Scientist: The binder covers a patch of the target, an aspartic peptidase DDI1-type domain-containing protein, built from neighboring strands with loops and a helix at the edges. The patch mixes exposed aromatic and greasy side chains with both acids and bases. Every structure and every effect on binding discussed here is computed, read from a prediction model's scoring of the interface, and none is measured. These are the two chains.

Target: MIMKLPYLKFRGRFLPIVSTWLKGSEEWVEFKAFVDSGAGYSVFKAEMAEILGLRLEDGTEDYVTVGDGSQIKVYIHKIPVKLADEEFEAAIGFSRRLGIGFNIIGRLDIFNKFTICFDESEKIVEFHTKIVS
Starting binder: EVFLDFRGREFRVRQREDDDSSFYVIDDDSGRIRFSDDLGLYILRFGDRRYRAFRRYSDDREYFKVTRLR

The two are predicted to dock like this:
Amino acid sequence: MIMKLPYLKFRGRFLPIVSTWLKGSEEWVEFKAFVDSGAGYSVFKAEMAEILGLRLEDGTEDYVTVGDGSQIKVYIHKIPVKLADEEFEAAIGFSRRLGIGFNIIGRLDIFNKFTICFDESEKIVEFHTKIVS
Amino acid sequence: EVFLDFRGREFRVRQREDDDSSFYVIDDDSGRIRFSDDLGLYILRFGDRRYRAFRRYSDDREYFKVTRLR
């Protein structure tokens, strides 16, 4: 199955930012997140954990390296995700240190479920799932 | 159908036919929900006030719920 999702305009640029649904304590919540093949973990702003009704500090503490070589603390929660019409559990990090950066979809638990194609000329990202019986 | 839960009150919203990222609040005054490409999230304008809006789904219902802009 192939899902084609358009890039999102953000501050004057079209970027591979897509709708990602995360399930909190009672309901799904939609966030926009940058699809980043260079990120090992998915990292969302800590406030998104609150929006989901999660206690931030109930997550497993870890550190992820950011672009300048420094590390930021994240709290990892294993939660249901819906992305490109596929529903699965994934480790999602929440961090107070993400600052004004965008929410990020990274490789762990996610990229092994799809082949992801970026079509810059058409401004779409394609999610190709394996055939499942 | 999409709804807005604003401080415990429920409103209906209608997506604009020509803009997937915009909604009109139907049951009251001229409220608008619009995706802000500067902020990267939905903003509800309701009167002179602005709120961050997050799309939610449960029990076959889709709705926006708001937090204050900070």

What holds them together at the outset?

Colleague: In the model, mostly binder strand 6, residues 52 to 58, running beside target Trp28 to Glu30. Strand 4 and the loop after it reach target Leu8 and Arg11. This design is the first baseline.

Scientist: One mutant combines phenylalanine 35 to tryptophan, aspartate 37 to glycine and arginine 56 to methionine. Phe35 lies against target Leu8 and Lys32, and Asp37 shares a backbone hydrogen bond with target Arg11. Arg56 covers target Val29, forms a salt bridge with Glu27 and bonds to the backbone of Ile51. What happens?

Colleague: It scores level with the baseline, which stays unchanged. Trp35 keeps both neighbors, Gly37 has only slight contacts, and Met56 keeps Val29 but loses the salt bridge. Perhaps methionine's greasy contact offsets the lost charge pairing.

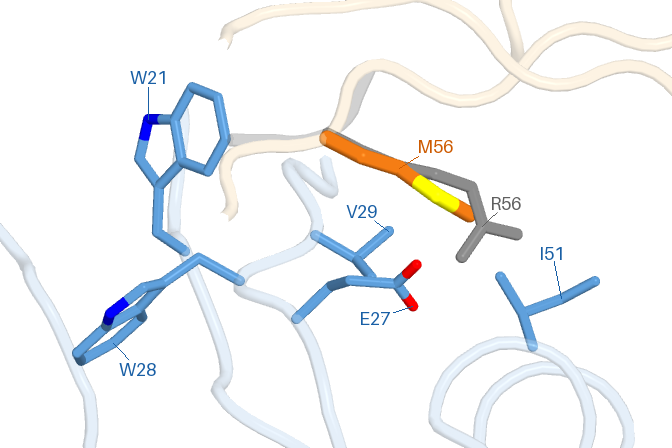
Arginine 56 to methionine, with the old side chain gray, the new one orange, and target Trp21, Glu27, Trp28, Val29 and Ile51 blue. Each close-up shows one of several predicted models, with close polar atoms joined by dashes; the description keeps to bonds found in a majority of the models.

Scientist: Next, aspartate 37 to phenylalanine, tyrosine 42 to arginine and arginine 56 to histidine. Tyr42, on strand 5, only grazes target Glu30 and Lys32.

Colleague: The calculation strongly disfavors this mutant, and the baseline stands. The model can't place it reliably, so no new contacts can be read. Arg42 might repel target Lys32, though Glu30 is also near.

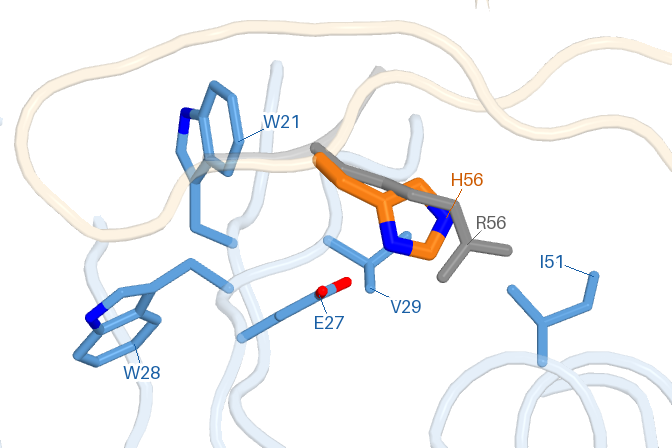
Arginine 56 to histidine, beside target Trp21, Glu27, Trp28, Val29 and Ile51.

Scientist: And aspartate 38 to tryptophan, tyrosine 63 to histidine and threonine 67 to methionine? Asp38's backbone hydrogen-bonds to target Arg11, Tyr63 hydrogen-bonds to Glu27, and Thr67 lightly touches Ile51.

Colleague: It scores far below the baseline, which is kept. Yet His63 retains its bond, Met67 gains contact with target Glu47 and Ile51, and Tyr42 gains a bond to Glu30. Only Trp38 loses its partner, so that loss may matter most.

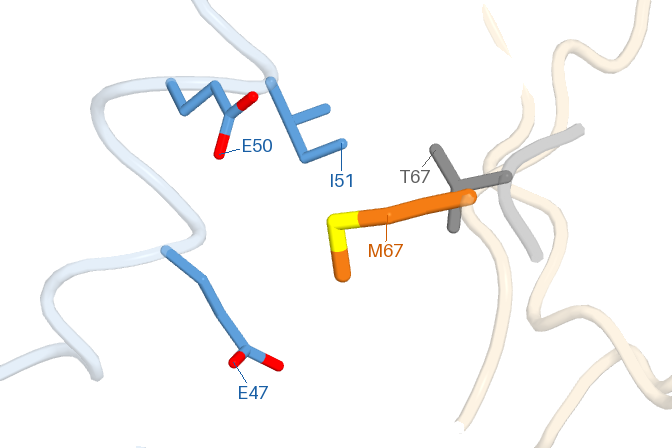
Threonine 67 to methionine, near target Glu47, Glu50 and Ile51.

Scientist: Another mutant has tyrosine 42 to tryptophan, arginine 55 to phenylalanine and tyrosine 63 to phenylalanine. Arg55 lies against target Trp21 and Glu30, and its backbone pairs with that of Glu30.

Colleague: These mutations are predicted to destabilize the complex severely, and none is kept. The pose is too uncertain to show contacts. A likely factor is that neither phenylalanine side chain can hydrogen-bond to the target's glutamates.

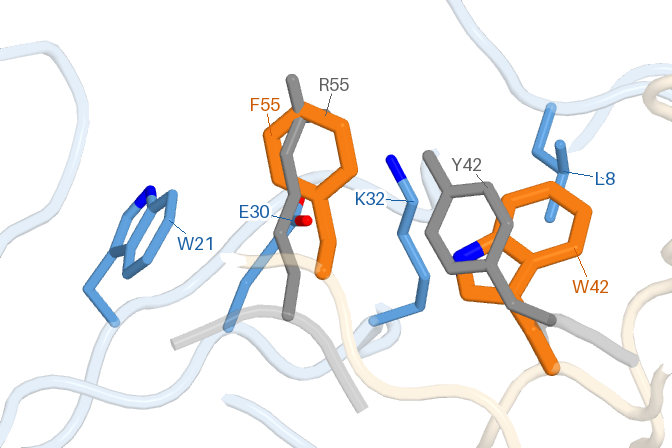
Arginine 55 to phenylalanine and tyrosine 42 to tryptophan, with target Leu8, Trp21, Glu30 and Lys32.

Scientist: What about phenylalanine 35 to threonine, leucine 39 to isoleucine and phenylalanine 54 to isoleucine? Leu39 just brushes target Phe10, while Phe54 sits on Phe31, Met48 and Ile51.

Colleague: Far below the baseline again, so nothing carries over. The model gives no dependable placement. Isoleucine is smaller than phenylalanine and may cover that greasy patch less well.

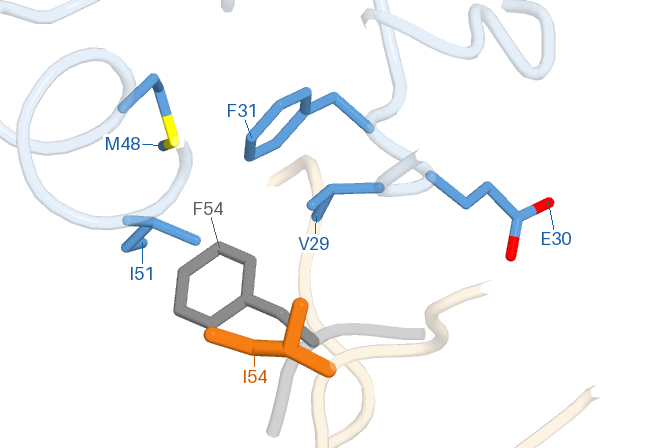
Phenylalanine 54 to isoleucine, with target Val29, Glu30, Phe31, Met48 and Ile51.

Scientist: Then phenylalanine 35 to methionine, aspartate 38 to serine and tyrosine 42 to phenylalanine, at positions that touch target Leu8 and Lys32, Arg11, and Glu30 and Lys32 respectively.

Colleague: This one is disfavored, though less drastically, and the baseline holds. None of the three new residues keeps a lasting contact with the target. Serine also removes a negative charge near target Arg11, which may contribute.

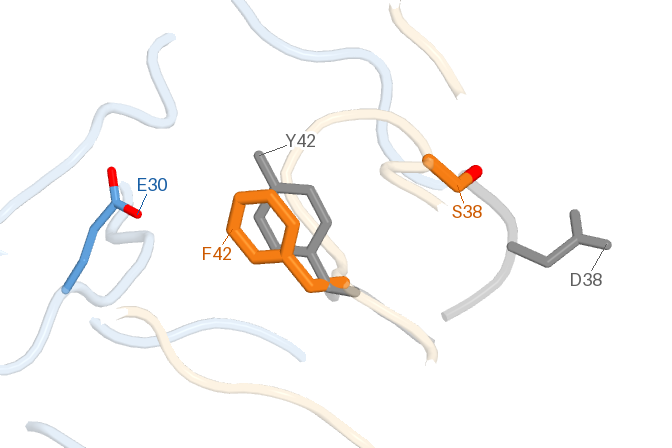
Aspartate 38 to serine and tyrosine 42 to phenylalanine, the old binder laid onto the new pose, with target Glu30.

Scientist: Consider glycine 40 to leucine, arginine 52 to tyrosine and serine 58 to threonine. Gly40 lightly meets target Phe10, Lys32 and Phe102, Arg52 forms a salt bridge with Glu47, and Ser58 rests on Glu27.

Colleague: The mutant is predicted to be strongly destabilizing and is dropped. Its contacts can't be read with confidence. Leucine's bulk may be hard to fit where glycine already touches the target.

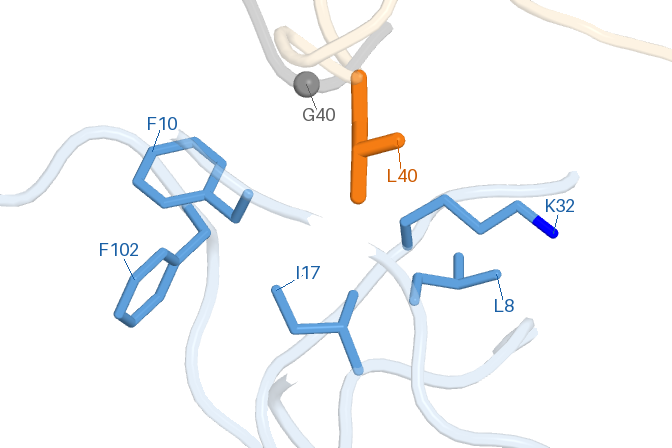
Glycine 40 to leucine, near target Leu8, Phe10, Ile17, Lys32 and Phe102.

Scientist: Now serine 21 to asparagine, phenylalanine 35 to threonine and aspartate 38 to glutamate. Ser21 has no lasting partner; Phe35 touches target Leu8 and Lys32, and Asp38's backbone bonds to Arg11.

Colleague: The calculation favors this mutant, and all three mutations enter the new baseline. Asn21 hydrogen-bonds to target Lys32, Thr35 keeps only Leu8, and Glu38 keeps its backbone bond. The unchanged Asp37 now also bonds to the backbones of target Phe10 and Gly12. These added polar contacts may outweigh the lost one. Threonine 35 also appears in a losing mutant, so its own effect is unclear.

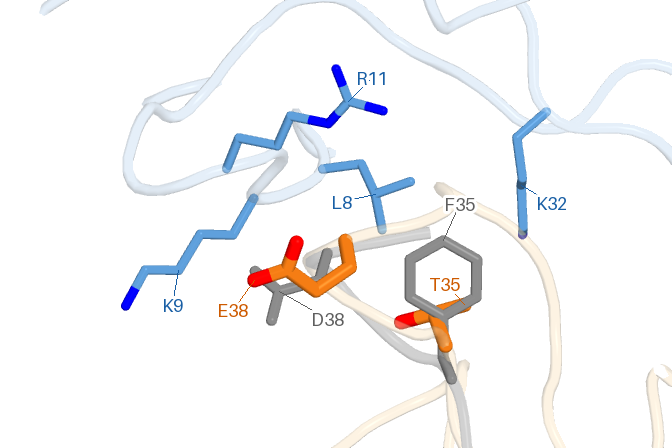
Phenylalanine 35 to threonine and aspartate 38 to glutamate, with target Leu8, Lys9, Arg11 and Lys32.

Scientist: On that baseline, try arginine 56 to serine, tyrosine 57 to tryptophan and tyrosine 63 to isoleucine. Arg56 still pairs with target Glu27, Tyr57 lies on Trp21 and Trp28 with a backbone pairing to Trp28, and Tyr63 bonds to Glu27.

Colleague: It falls far below the baseline and is rejected. The pose shifts: Ser56 stays near target Glu27 and Val29, Trp57 keeps only the backbone pairing, and Ile63 loses contact. Lys65 gains a salt bridge with Glu27, but Asn21 and Thr35 lose their partners. Isoleucine's inability to hydrogen-bond through its side chain may be part of it.

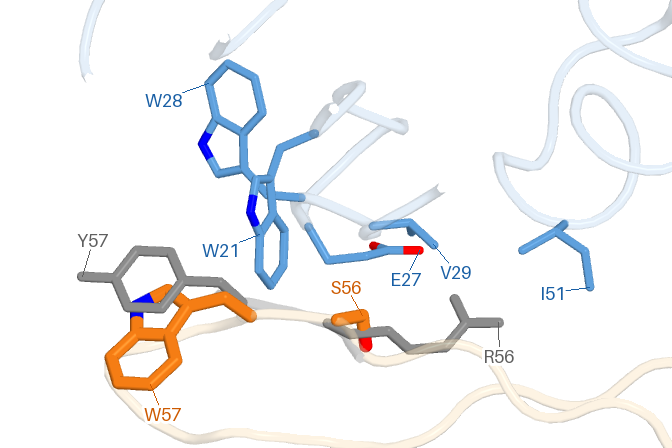
Arginine 56 to serine and tyrosine 57 to tryptophan, with target Trp21, Glu27, Trp28, Val29 and Ile51.

Scientist: And arginine 55 to glutamate, arginine 56 to histidine and tyrosine 63 to histidine? In this baseline Arg55 also has a salt bridge with target Glu30; the other two reach Glu27.

Colleague: Strongly disfavored, with no trustworthy placement, so the baseline remains. Glu55 would put a negative charge near target Glu30, and like charges repel.

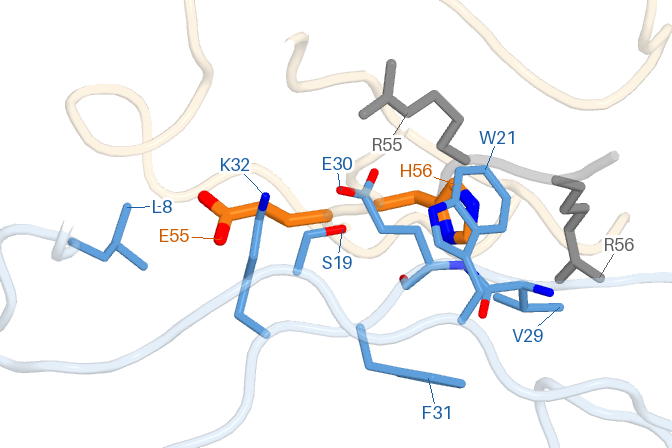
Arginine 55 to glutamate and arginine 56 to histidine, laid onto the earlier design's pose, with target Leu8, Ser19, Trp21, Val29, Glu30, Phe31 and Lys32.

Scientist: Suppose asparagine 21 becomes valine, phenylalanine 54 methionine and arginine 55 leucine. The old residues hold target Lys32; Val29, Phe31, Met48 and Ile51; and Trp21 and Glu30.

Colleague: The complex is predicted to be much less stable, and the baseline stays. Val21 loses Lys32, Met54 loses Met48, and Leu55 keeps its neighbors but not the salt bridge. Leu39 gains target Phe10, Ile17 and Phe102, while Thr35 loses Leu8. Leucine has no charge to offer Glu30, a plausible contributor.

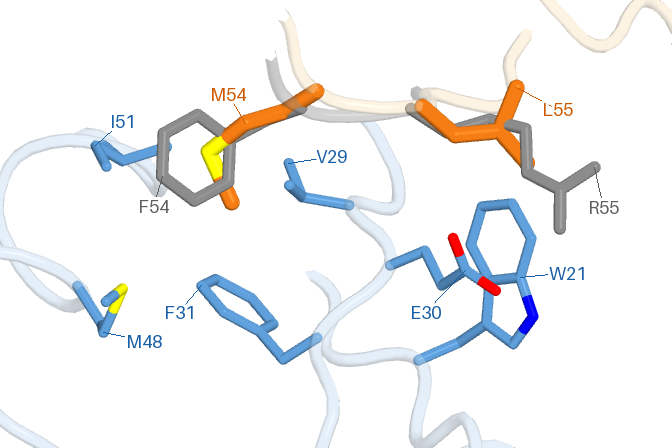
Phenylalanine 54 to methionine and arginine 55 to leucine, with target Trp21, Val29, Glu30, Phe31, Met48 and Ile51.

Scientist: Next, aspartate 37 to tryptophan, phenylalanine 54 to asparagine and serine 58 to lysine. Asp37 bonds to the backbones of target Phe10, Arg11 and Gly12, Phe54 covers its greasy patch, and Ser58 hydrogen-bonds to Glu27.

Colleague: It scores far below the baseline, and nothing is adopted. Lys58 does gain a salt bridge with target Glu26, and Asn54 bonds to the backbone of Glu30. But Trp37 moves to Leu8 and Lys32, and Asn21, Thr35 and Glu38 lose their contacts. Polar asparagine probably suits the greasy patch poorly.

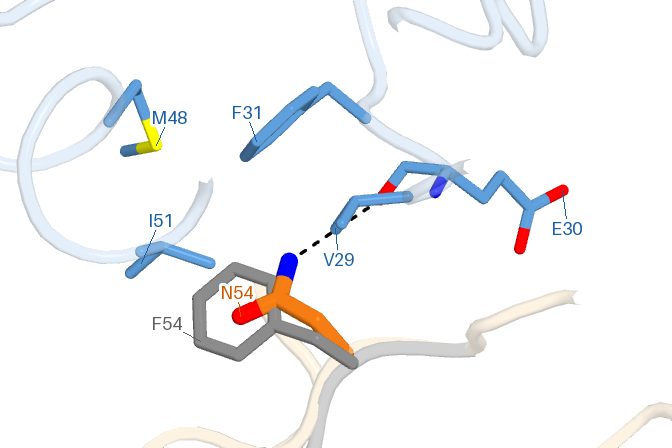
Phenylalanine 54 to asparagine, with target Val29, Glu30, Phe31, Met48 and Ile51.

Scientist: How about asparagine 21 to serine, arginine 55 to lysine and tyrosine 57 to threonine, touching target Lys32, Trp21 and Glu30, and Trp21 and Trp28?

Colleague: The calculation strongly disfavors it, and the baseline survives. The pose shifts. Lys55 keeps the salt bridge and backbone pairing with target Glu30, but Ser21 loses Lys32 and Thr57 retains only its backbone pairing with Trp28. Threonine has no aromatic ring to set against the two tryptophans, which may hurt.

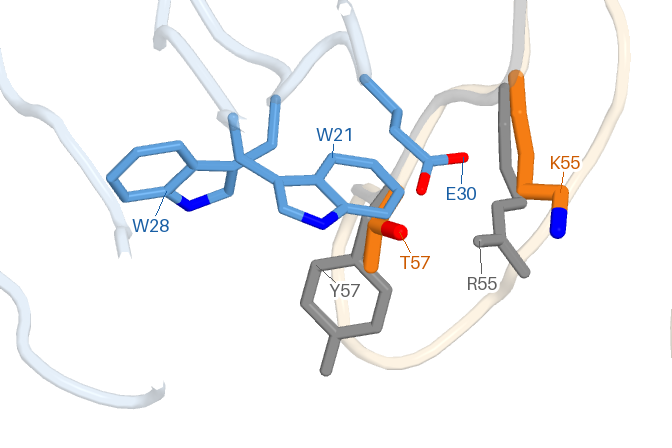
Arginine 55 to lysine and tyrosine 57 to threonine, with target Trp21, Trp28 and Glu30.

Scientist: Then tyrosine 42 to phenylalanine, phenylalanine 54 to leucine and arginine 56 to asparagine. Tyr42 now hydrogen-bonds to target Glu30 and Lys32; Phe54 and Arg56 hold the contacts already described.

Colleague: Far below the baseline, and discarded. The model can't settle the mutant's position. Phe42 lacks the hydroxyl that lets tyrosine hydrogen-bond, one possible cause.

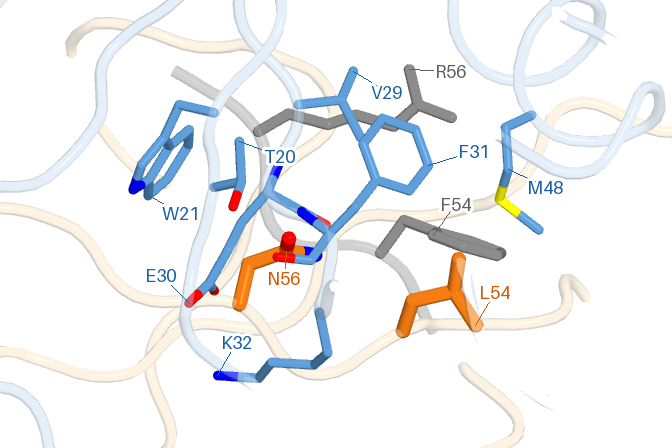
Phenylalanine 54 to leucine and arginine 56 to asparagine, laid onto the earlier design's pose, with target Thr20, Trp21, Val29, Glu30, Phe31, Lys32 and Met48.

Scientist: And aspartate 37 to proline, leucine 39 to valine and tyrosine 63 to glutamate? Asp37 holds the target's Phe10 to Gly12 stretch, Leu39 grazes Phe10 and Gly101, and Tyr63 bonds to Glu27.

Colleague: A large predicted destabilization, so the baseline is unchanged. No contacts can be read reliably. Glu63 would probably be repelled by target Glu27.

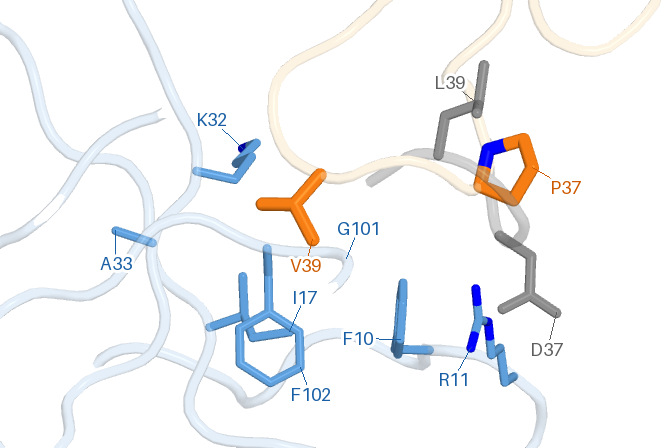
Aspartate 37 to proline and leucine 39 to valine, with target Phe10, Arg11, Ile17, Lys32, Ala33, Gly101 and Phe102.

Scientist: What of aspartate 37 to asparagine, glutamate 38 to tyrosine and arginine 55 to glutamine? The first two sit by target Arg11, the third by Glu30.

Colleague: Strongly disfavored, again without a dependable pose, and none is kept. Together the mutations remove three charges lying near opposite charges on the target, which may weaken the attraction.

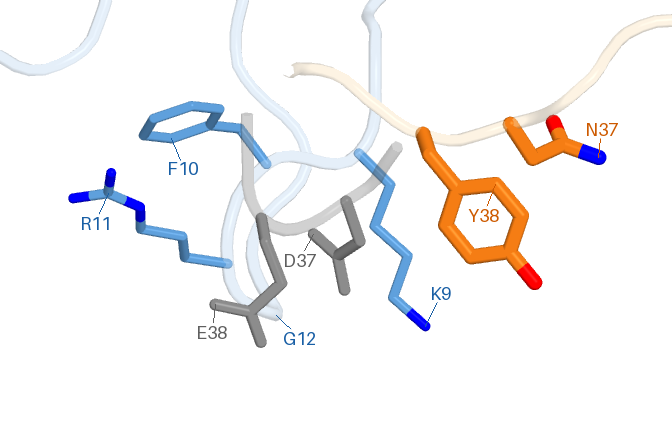
Aspartate 37 to asparagine and glutamate 38 to tyrosine, laid onto the earlier design's pose, with target Lys9, Phe10, Arg11 and Gly12.

Scientist: Now aspartate 37 to glutamate, leucine 39 to threonine and leucine 41 to glutamine. Asp37 and Leu39 touch the target as before, and Leu41 has no lasting contact.

Colleague: This mutant scores above the baseline and replaces it, with all three mutations carried forward. Glu37 gives up its side-chain bonds to the target's backbone but forms a salt bridge with Lys9, keeping the backbone pairing with Arg11. Thr39 and Gln41 touch only lightly, and Arg70 gains a salt bridge with target Glu47. The two new charge pairs may explain the gain.

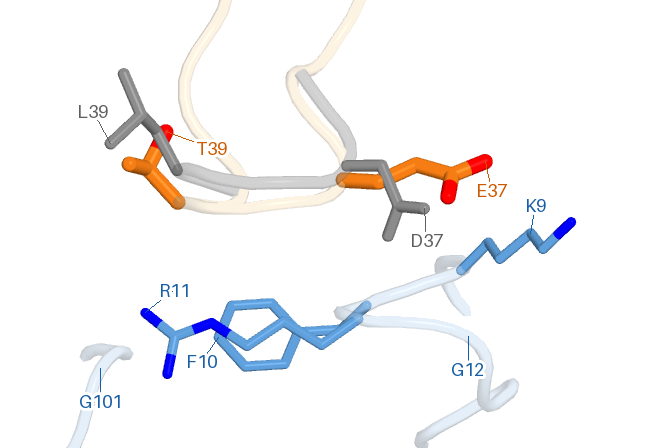
Aspartate 37 to glutamate and leucine 39 to threonine, with target Lys9, Phe10, Arg11, Gly12 and Gly101.

Scientist: From there, glutamate 37 back to aspartate, tyrosine 42 to tryptophan and phenylalanine 54 to methionine. They start from target Lys9 and Arg11, Glu30 and Lys32, and the greasy patch.

Colleague: It is disfavored, by a plain margin, and the baseline stands. Asp37 still touches target Lys9 but loses the salt bridge, Trp42 loses its bond to Lys32, and Met54 loses Met48. Arg55 also loses its salt bridge with Glu30. Aspartate's shorter side chain may not reach Lys9 as well.

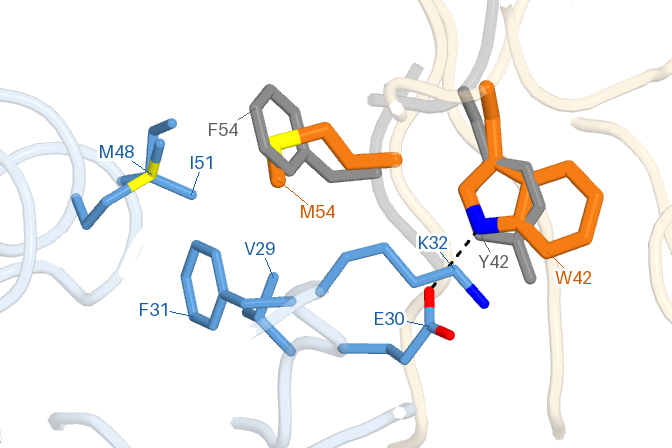
Phenylalanine 54 to methionine and tyrosine 42 to tryptophan, with target Val29, Glu30, Phe31, Lys32, Met48 and Ile51.

Scientist: So which design comes out best overall?

Colleague: The current baseline, carrying Asn21, Thr35, Glu37, Glu38, Thr39 and Gln41. It scores far above the starting design.

Best design: EVFLDFRGREFRVRQREDDDNSFYVIDDDSGRIRTSEETGQYILRFGDRRYRAFRRYSDDREYFKVTRLR

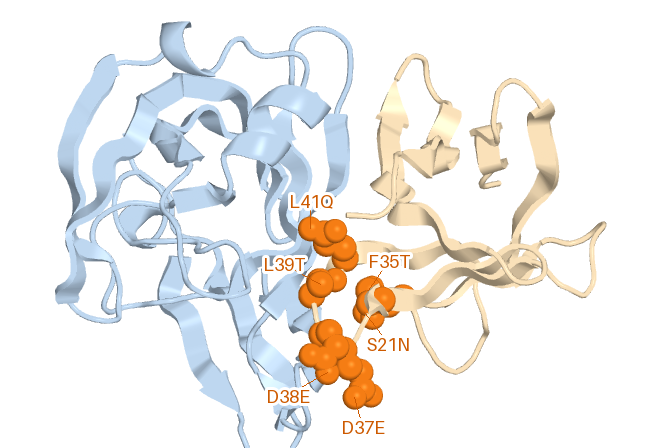
The whole final complex, target pale blue and binder pale orange, with side chains that differ from the start as orange spheres.

Scientist: What does this target want from a binder?

Colleague: The predictions favor a large aromatic at 54, over target Val29, Phe31, Met48 and Ile51; isoleucine, leucine, methionine and asparagine there all come in losing mutants. They favor arginine at 55, against Trp21 and Glu30. Even lysine, which keeps the charge, sits in a losing trio. Tyrosine is favored at 57, against the two tryptophans, and at 42 and 63, where it hydrogen-bonds. Tryptophan at 57 and histidine at 63 don't rescue their mutants.

At the other end, they favor glutamate at 37 for target Lys9 and at 38 beside Arg11, with asparagine at 21 for Lys32. Arginines at 52 and 70 pair with Glu47. Position 56 looks more forgiving: arginine pairs with Glu27, yet one mutant with methionine holds level. Position 35 is also unsettled, since tryptophan holds level and threonine appears in both a losing and a winning mutant.

What to avoid is acid facing target Glu27 or Glu30, a polar or smaller side chain at 54, and loss of charge at 55. Mutations always come in threes, so each of these lessons is a lean, not a proof.